The site on this target, a DUF559 domain-containing protein from Phnomibacter ginsenosidimutans, poses a problem of mixed chemistry. Its helices present leucine and phenylalanine side chains among polar and charged neighbours, and an adjoining loop carries arginine and lysine. A binder has to cover the greasy surface while accommodating the charges around it. The binder here is a 123-residue nanobody, numbered sequentially along its chain rather than by an antibody convention.

Target sequence: MLHGTAPQIFEAAKQLRNEMTAAEQLLWQFLKLDRKGLKFRRQHAIGIYVADFYCHKAKLVIELDGSVHDNPEVAERDAVREKDLKEWGYTIIRFNNKEVFGNVESVVNEIRRITNEIIKSNHNNQ

Starting nanobody: QVQLQESGGGLVQPGGSLRLSCAASGDLSNLIGMGWYRQAPGHQRELVAVKFDTGGIIYTESVKGRFTISRDNARKMVYLQMNSLKPEDTAVYYCNAGLDIEWLGLYLIYSYWGQGTQVTVSS

In silico complex, binder last:
């Protein structure tokens, strides 16, 4: 129903979703490169949650956010999700879309660094 | 080492067009892709367009349908055809090449950048 709905709000929401999709697509072009068996997945289900990107070998969840969340209800839900994932043994890292569009290579290198550190730490503990 | 040289910037009226060119030289054997970033005064540098060697093309949302990235057959030139230019497109445009290089047992993406070419869109 569009009666009483402001077209500018609808178009702004559509643009935000398109920008988030483009950031995910951009990051994926790098993460889909298989380097030394580091395999990443998109939109991966973990229990009741869905991770934007995931590396099973490191149990690493990567999340793209459009902005910092200051809404108390969104912040509480995110805190519960983060607590659940951490208790289940996952590591979570986050990047905003501006970081991705501003310097995707730096984001990818950071993701690779963290992934390799986790895998190296797991090997040393065995 | 990779070197990048941009050209084609300038002053143009709103609605006009420009074509940016970037000539690449050096060792491109590990190239992942080439593209264009831009930086307006007081803003962070942002991606405009990138063409990956795997065939993928990504544009930032604000330029889709107006800008077209392309490469020549030798893959040593990358171009940005910019149509329907707006004042918001005013920025320094940088050519970028990303290479996936092994260093000290790790795979890292090294970014190479050109010097930048100014694009100014004003009436």
């Amino acid at each position: 129903m569009l009666h009483g709905t402001a077209p500018q709000i609808f178009e702004a929401a559509k643009q935000l979703r398109n920008e988030m999709t483009a950031a995910e697509q951009l990051l994926w072009q790098f993460l889909k490169l298989d380097r030394k068996g580091l395999k990443f997945r998109r939109q991966h289900a973990i229990g009741i949650y869905v991770a934007d990107f995931y590396c099973h070998k490191a149990k690493l969840v990567i999340e793209l956010d459009g902005s910092v969340h200051d809404n108390p209800e969104v912040a509480e839900r995110d805190a519960v999700r983060e607590k659940d994932l951490k208790e289940w043994g996952y590591t979570i890292i986050r990047f905003n879309n501006k970081e991705v569009f501003g310097n995707v290579e730096s984001v990818v290198n950071e993701i690779r660094r963290i992934t390799n550190e986790i895998i190296k730490s797991n090997h040393n503990n065995q | 080492q990779v070197q990048l040289q941009e050209s084609g910037g300038g002053l143009v009226q709103p609605g006009g067009s420009l074509r940016l060119s970037c000539a690449a030289s050096g060792d491109l054997s590990n190239l992942i892709g080439m593209g264009w970033y831009r930086q307006a005064p007081g803003h962070q540098r942002e991606l405009v367009a990138v063409k990956f060697d795997t065939g993928g093309i990504i544009y930032t949302e604000s330029v889709k349908g107006r800008f077209t990235i392309s490469r020549d057959n030798a893959r040593k030139m990358v171009y940005l055809q910019m149509n329907s230019l707006k004042p918001e497109d005013t920025a320094v445009y940088y050519c970028n090449a990303g290479l996936d290089i092994e260093w000290l047992g790790l795979y890292l993406i090294y970014s190479y950048w050109g010097q930048g070419t100014q694009v100014t869109v004003s009436s």

All structures, and all judgements of whether a mutation strengthens, weakens or preserves binding, are computed rather than measured. Each design is made from the best one so far, the incumbent, and compared with it.

At the start, the nanobody's framework residue Leu47 rests on target Leu26 and Phe101, and its backbone hydrogen-bonds to that of Phe101. CDR1 and CDR2 cover the helix around target Phe30, while CDR3 reaches the basic loop and the helix bearing Glu105 and Arg112.

## Design 1: positions 52, 59 and 107

This design combines p.Phe52Trp and p.Tyr59Phe in CDR2 with p.Tyr107Lys in CDR3. Phe52 lies against target Leu26, Gln29 and Phe30, and Tyr59 grazes Ala22. Tyr107 rests on target Arg35 and Lys36, with a backbone hydrogen bond to Arg112.

When introduced together, the mutations are predicted to impair binding severely, and the starting design stays. No reliable binding arrangement emerges. Tryptophan may crowd the helix, and lysine may be repelled by the basic loop, but neither can be singled out.

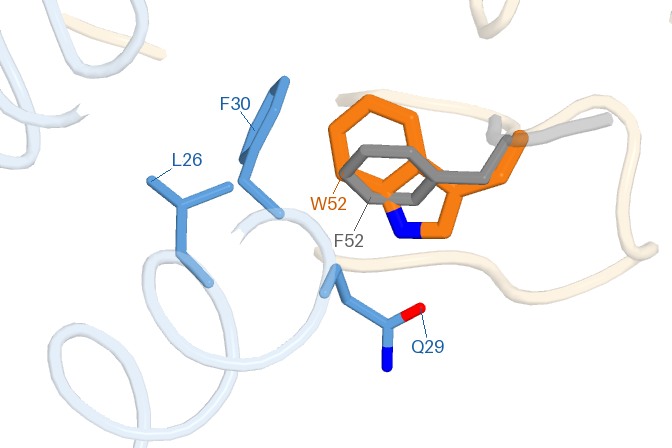
The p.Phe52Trp variant is laid onto the earlier design's pose near target Leu26, Gln29 and Phe30, with the old side chain gray, the new one orange and target residues blue. Here and below, any dashes link polar atoms that lie close in one sampled model; the text follows the consensus of the predictions, so the two can differ.

## Design 2: position 96

The mutation p.Asn96Ser shortens a CDR3 residue that has no steady contact with the target. Once it is adopted, the nanobody is expected to bind more loosely, so it is dropped. Serine makes no lasting contact either, which leaves the loss unexplained at the interface. Asparagine may help support the base of the loop.

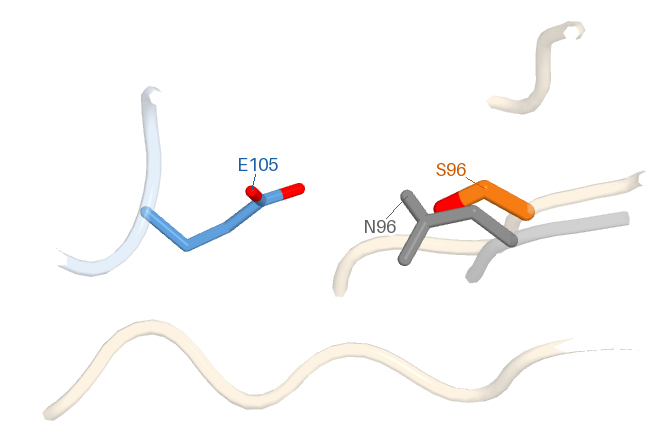
The site of p.Asn96Ser is shown with target Glu105.

## Design 3: position 107

The mutation p.Tyr107Phe removes the hydroxyl from the ring that lies on target Arg35 and Lys36. It has essentially no effect on predicted binding, and the incumbent stands. Phenylalanine keeps both contacts and the backbone hydrogen bond to Arg112. The hydroxyl therefore seems dispensable, since either ring can lie along these long basic side chains.

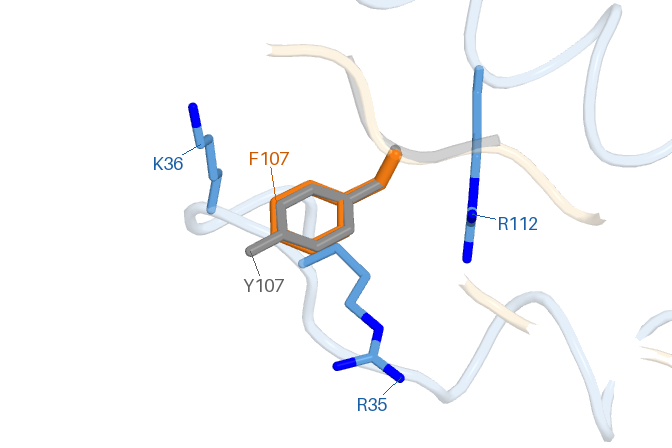
The p.Tyr107Phe mutation is shown beside target Arg35, Lys36 and Arg112.

## Design 4: position 58

In CDR2, p.Ile58Val trims a methyl group from a side chain touching target Gln25, Leu26 and Gln29. Our model suggests that this enhances recognition of the target, and the design becomes the incumbent.

Valine keeps Gln25 and Leu26 and exchanges Gln29 for Ala22. Elsewhere, nanobody Arg45 gains a hydrogen bond to the backbone of target Gly102. The smaller branched side chain may let the nanobody settle more comfortably against the helix.

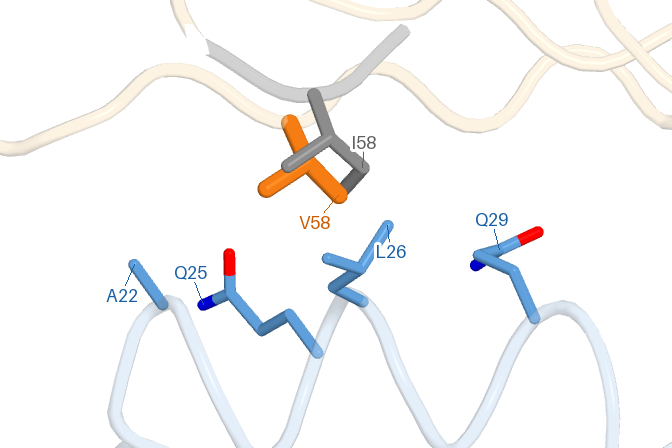
The p.Ile58Val mutation is shown with target Ala22, Gln25, Leu26 and Gln29.

## Design 5: position 111

The mutation p.Ser111His replaces a CDR3 serine that sits against target Glu105 and hydrogen-bonds to it. When introduced into this binder, it is predicted to impair binding greatly, and it is discarded. The complex can no longer be modelled with confidence. Histidine can form hydrogen bonds too, but its ring is probably too bulky for a place that suits a short hydroxyl side chain.

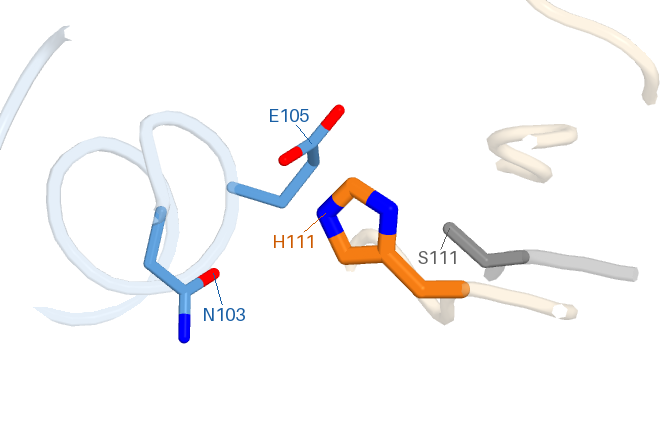
The p.Ser111His mutation is shown near target Asn103 and Glu105.

## Design 6: position 105

The nanobody's Gly105, in CDR3, only brushes target Lys36, and p.Gly105Tyr gives it a large aromatic side chain. With this variant adopted, modelled binding is looser, so glycine stays. Tyrosine also makes only glancing contact with Lys36. The ring adds no useful packing, and the loop may need the backbone freedom of glycine.

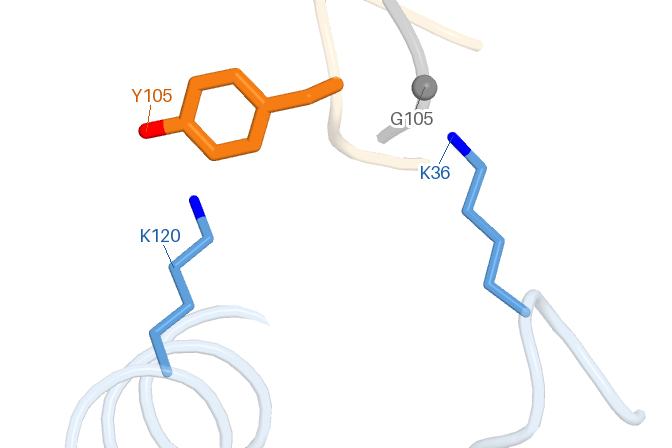
The p.Gly105Tyr mutation is shown with target Lys36 and Lys120.

## Design 7: position 107

The mutation p.Tyr107Asn puts a short amide in place of the ring lying on target Arg35 and Lys36. It weakens predicted binding and is not kept.

The backbone hydrogen bond to Arg112 survives, but the packing on both loop residues disappears, as does the bond from nanobody Arg45 to target Gly102. Given that phenylalanine is tolerated, the ring's broad surface is the likely contribution at this position.

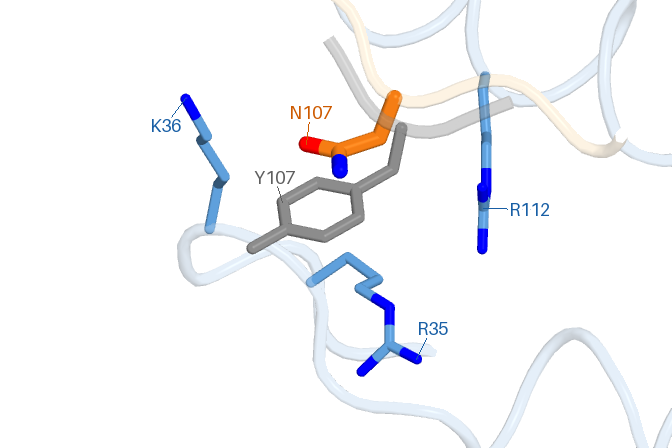
The p.Tyr107Asn mutation is shown beside target Arg35, Lys36 and Arg112.

## Design 8: position 52

With p.Phe52Leu, an aliphatic side chain replaces the ring that contacts target Leu26, Gln29 and Phe30. Our model suggests that this hinders recognition, and the incumbent holds.

Leucine retains Gln29 and Phe30 but not Leu26. Nanobody Ile32 also loses target Leu33, and Val58 loses Gln25. Leucine's shape may unsettle the neighbouring packing, so hydrophobicity alone appears insufficient.

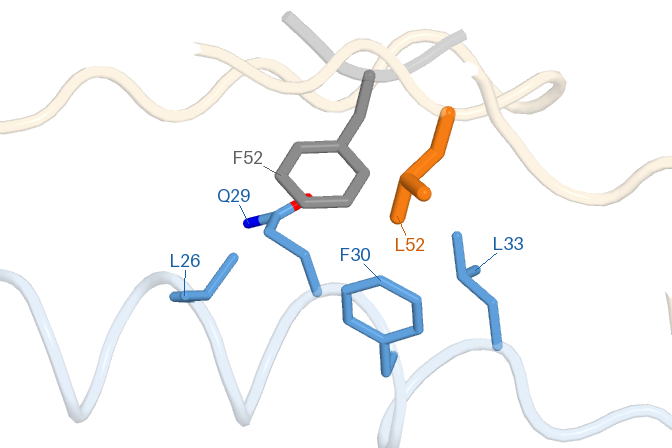
The p.Phe52Leu mutation is shown with target Leu26, Gln29, Phe30 and Leu33.

## Design 9: position 58

The mutation p.Val58Leu lengthens the side chain nestled against target Ala22, Gln25 and Leu26. When introduced, it is expected to impair binding, and valine is retained. Leucine touches only Leu26, and nanobody Phe52 loses its own contact with that residue. As valine also outperforms isoleucine, this spot seems to favor a compact side chain that lets CDR2 lie close.

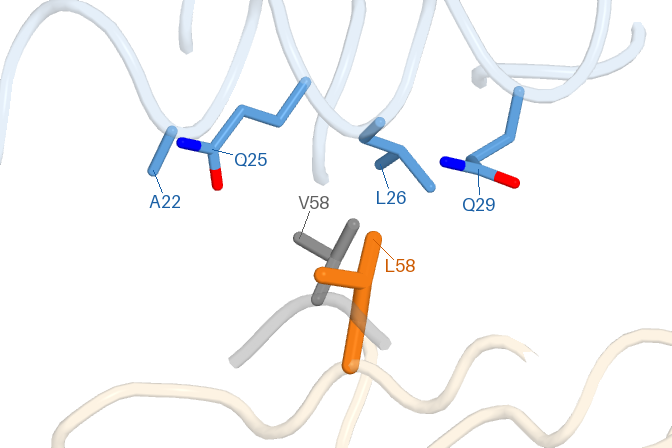
The p.Val58Leu mutation is shown with target Ala22, Gln25, Leu26 and Gln29.

## Design 10: position 52

The mutation p.Phe52Val substitutes a much smaller residue for the ring on target Leu26, Gln29 and Phe30. Once it is adopted, the nanobody is predicted to bind about as before, which does not displace the incumbent.

Valine touches Gln29 and Phe30, just as leucine does, so losing Leu26 cannot by itself explain leucine's result. The difference may be that valine leaves the neighbouring contacts intact.

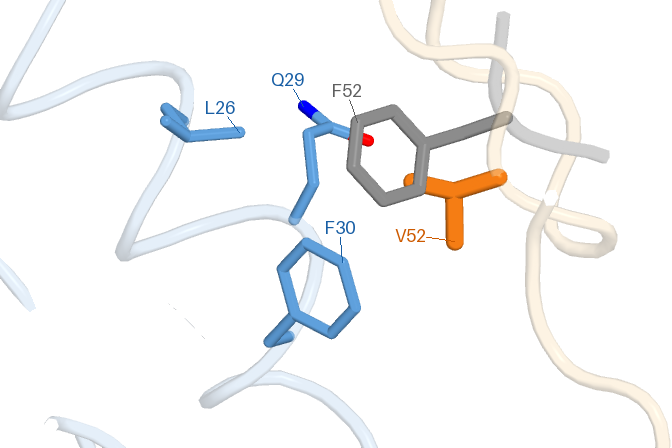
The p.Phe52Val mutation is shown with target Leu26, Gln29 and Phe30.

## Design 11: positions 59, 108 and 111

Here p.Tyr59His accompanies p.Leu108Pro and p.Ser111Lys. Tyr59 skims target Ala22, Leu108 rests on Asn109, and Ser111 hydrogen-bonds to Glu105. The combination sharply weakens computed binding and is set aside.

No dependable model of the complex results. Proline could distort CDR3, and lysine, although complementary in charge to Glu105, could be too large for position 111. That would agree with the histidine result, but the individual effects cannot be separated.

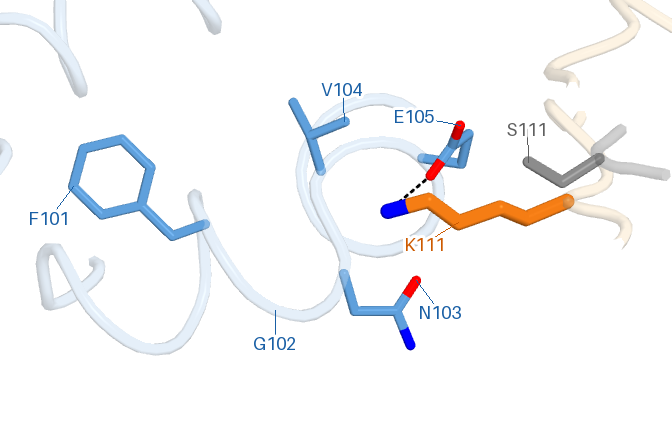
The p.Ser111Lys mutation is shown near the target stretch from Phe101 to Glu105.

## Design 12: positions 100, 103 and 107

This design joins p.Asp100Glu, p.Trp103Glu and p.Tyr107Phe in CDR3. Asp100 lies against target Arg35 and forms salt bridges with it and Arg112. Trp103 has no steady target contact, and Tyr107 covers Arg35 and Lys36. Our model suggests that the set enhances recognition, and all three mutations pass into the new incumbent.

Glu100 and Phe107 keep their predecessors' contacts, and Glu103 makes no persistent one. Nanobody Ile32 loses target Leu33, and the bond from Arg45 to target Gly102 lapses, so the contacts do not explain the gain. Extra negative charge may suit this basic region, or glutamate's reach may improve the salt bridges. Phe107 alone was neutral earlier, but neither glutamate is tested separately.

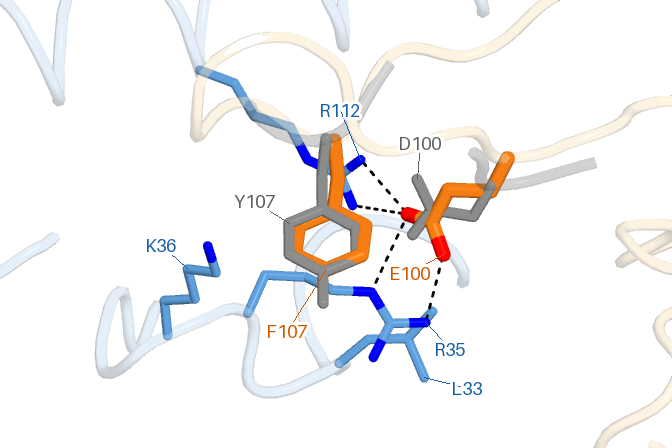
The p.Tyr107Phe and p.Asp100Glu mutations are shown with target Leu33, Arg35, Lys36 and Arg112.

## Design 13: position 98

The mutation p.Gly98Lys adds a long, positively charged side chain at a CDR3 position with no steady target contact. When introduced into this binder, it is predicted to improve binding, and it is carried forward.

Lys98 of the nanobody lies against target Phe30 and forms a salt bridge with Glu105. Lysine seems to match both kinds of chemistry here, with its methylene groups on the aromatic ring and its amino group at the carboxylate.

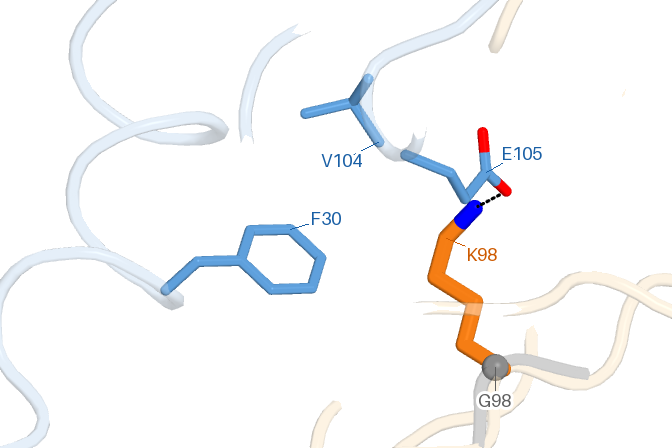
The p.Gly98Lys mutation is shown with target Phe30, Val104 and Glu105.

## Design 14: position 52

The mutation p.Phe52Tyr adds a hydroxyl to the ring on target Leu26, Gln29 and Phe30. Once it is adopted, the nanobody is expected to bind more loosely, so phenylalanine remains. Tyrosine touches the same residues, and the contacts offer no explanation. Its hydroxyl may be crowded, or partly buried without a hydrogen-bond partner.

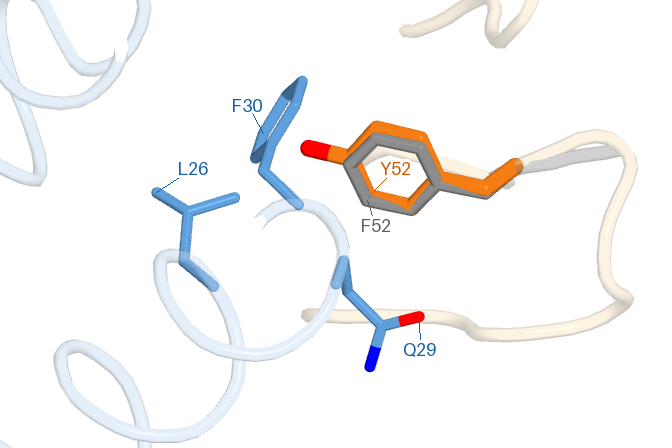
The p.Phe52Tyr mutation is shown with target Leu26, Gln29 and Phe30.

## Design 15: position 52

With p.Phe52Thr, a small polar residue replaces the same ring against target Leu26, Gln29 and Phe30. This has no appreciable effect on predicted binding, and the incumbent is unchanged.

Threonine touches only Phe30, and nanobody Ser111 loses its packing on target Glu105. Extensive contact at position 52 thus seems unnecessary. Threonine and valine share a small, beta-branched shape, which may fit where leucine and tyrosine do not.

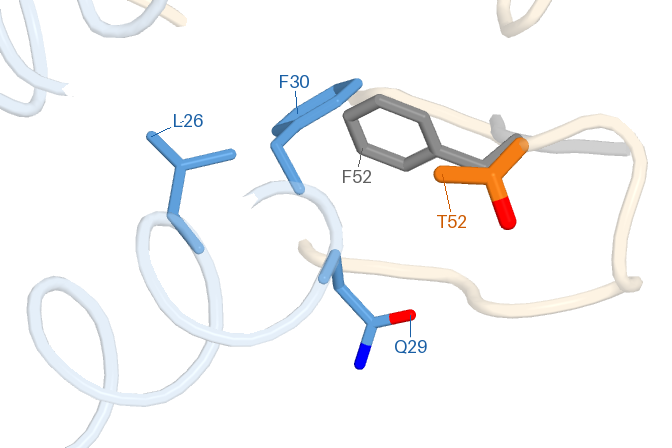
The p.Phe52Thr mutation is shown with target Leu26, Gln29 and Phe30.

## The resulting nanobody

The best overall is design 13, which carries p.Ile58Val, p.Gly98Lys, p.Asp100Glu, p.Trp103Glu and p.Tyr107Phe. It is predicted to bind far better than the start, with a confidently modelled interface.

Final sequence: QVQLQESGGGLVQPGGSLRLSCAASGDLSNLIGMGWYRQAPGHQRELVAVKFDTGGIVYTESVKGRFTISRDNARKMVYLQMNSLKPEDTAVYYCNAKLEIEELGLFLIYSYWGQGTQVTVSS

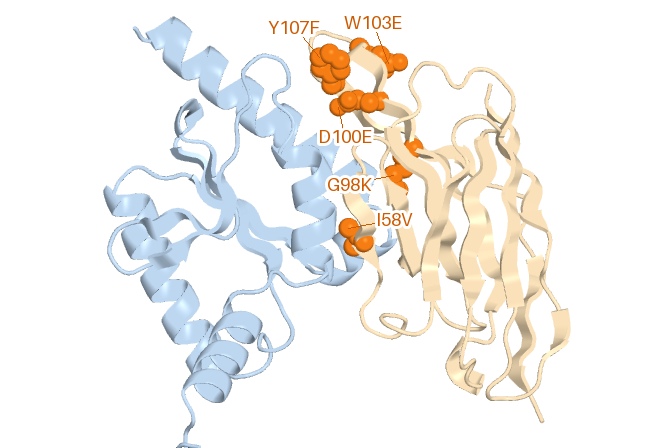
The final complex is shown with the target pale blue, the nanobody pale orange and the side chains that differ from the start as orange spheres.

## What the target wants

The predictions favor hydrophobic cover for target Leu26, Phe30 and Phe101, supplied by nanobody Ile32, Leu47, Phe52, Val58 and Ile109. Backbone hydrogen bonds from positions 47, 107 and 109 reach target Phe101, Arg112 and Asn109, respectively. Leu108 rests on target Asn109, and Leu106 on Arg113 and Asn116. Position 58 does best with compact valine, while position 52 accepts phenylalanine, valine or threonine.

They also favor charges matched locally. Nanobody Glu100 pairs with target Arg35 and Arg112, Glu102 pairs with Lys36, and an aromatic ring at 107 lies along the basic loop. Target Glu105 is best met by lysine at 98 and a small hydrogen-bonding serine at 111.

The predictions argue against leucine or tyrosine at 52, leucine at 58, asparagine at 107 and, most strongly, histidine at 111. Nanobody Asn96 and Gly105 also do better than the replacements tried, despite making little or no contact with the target.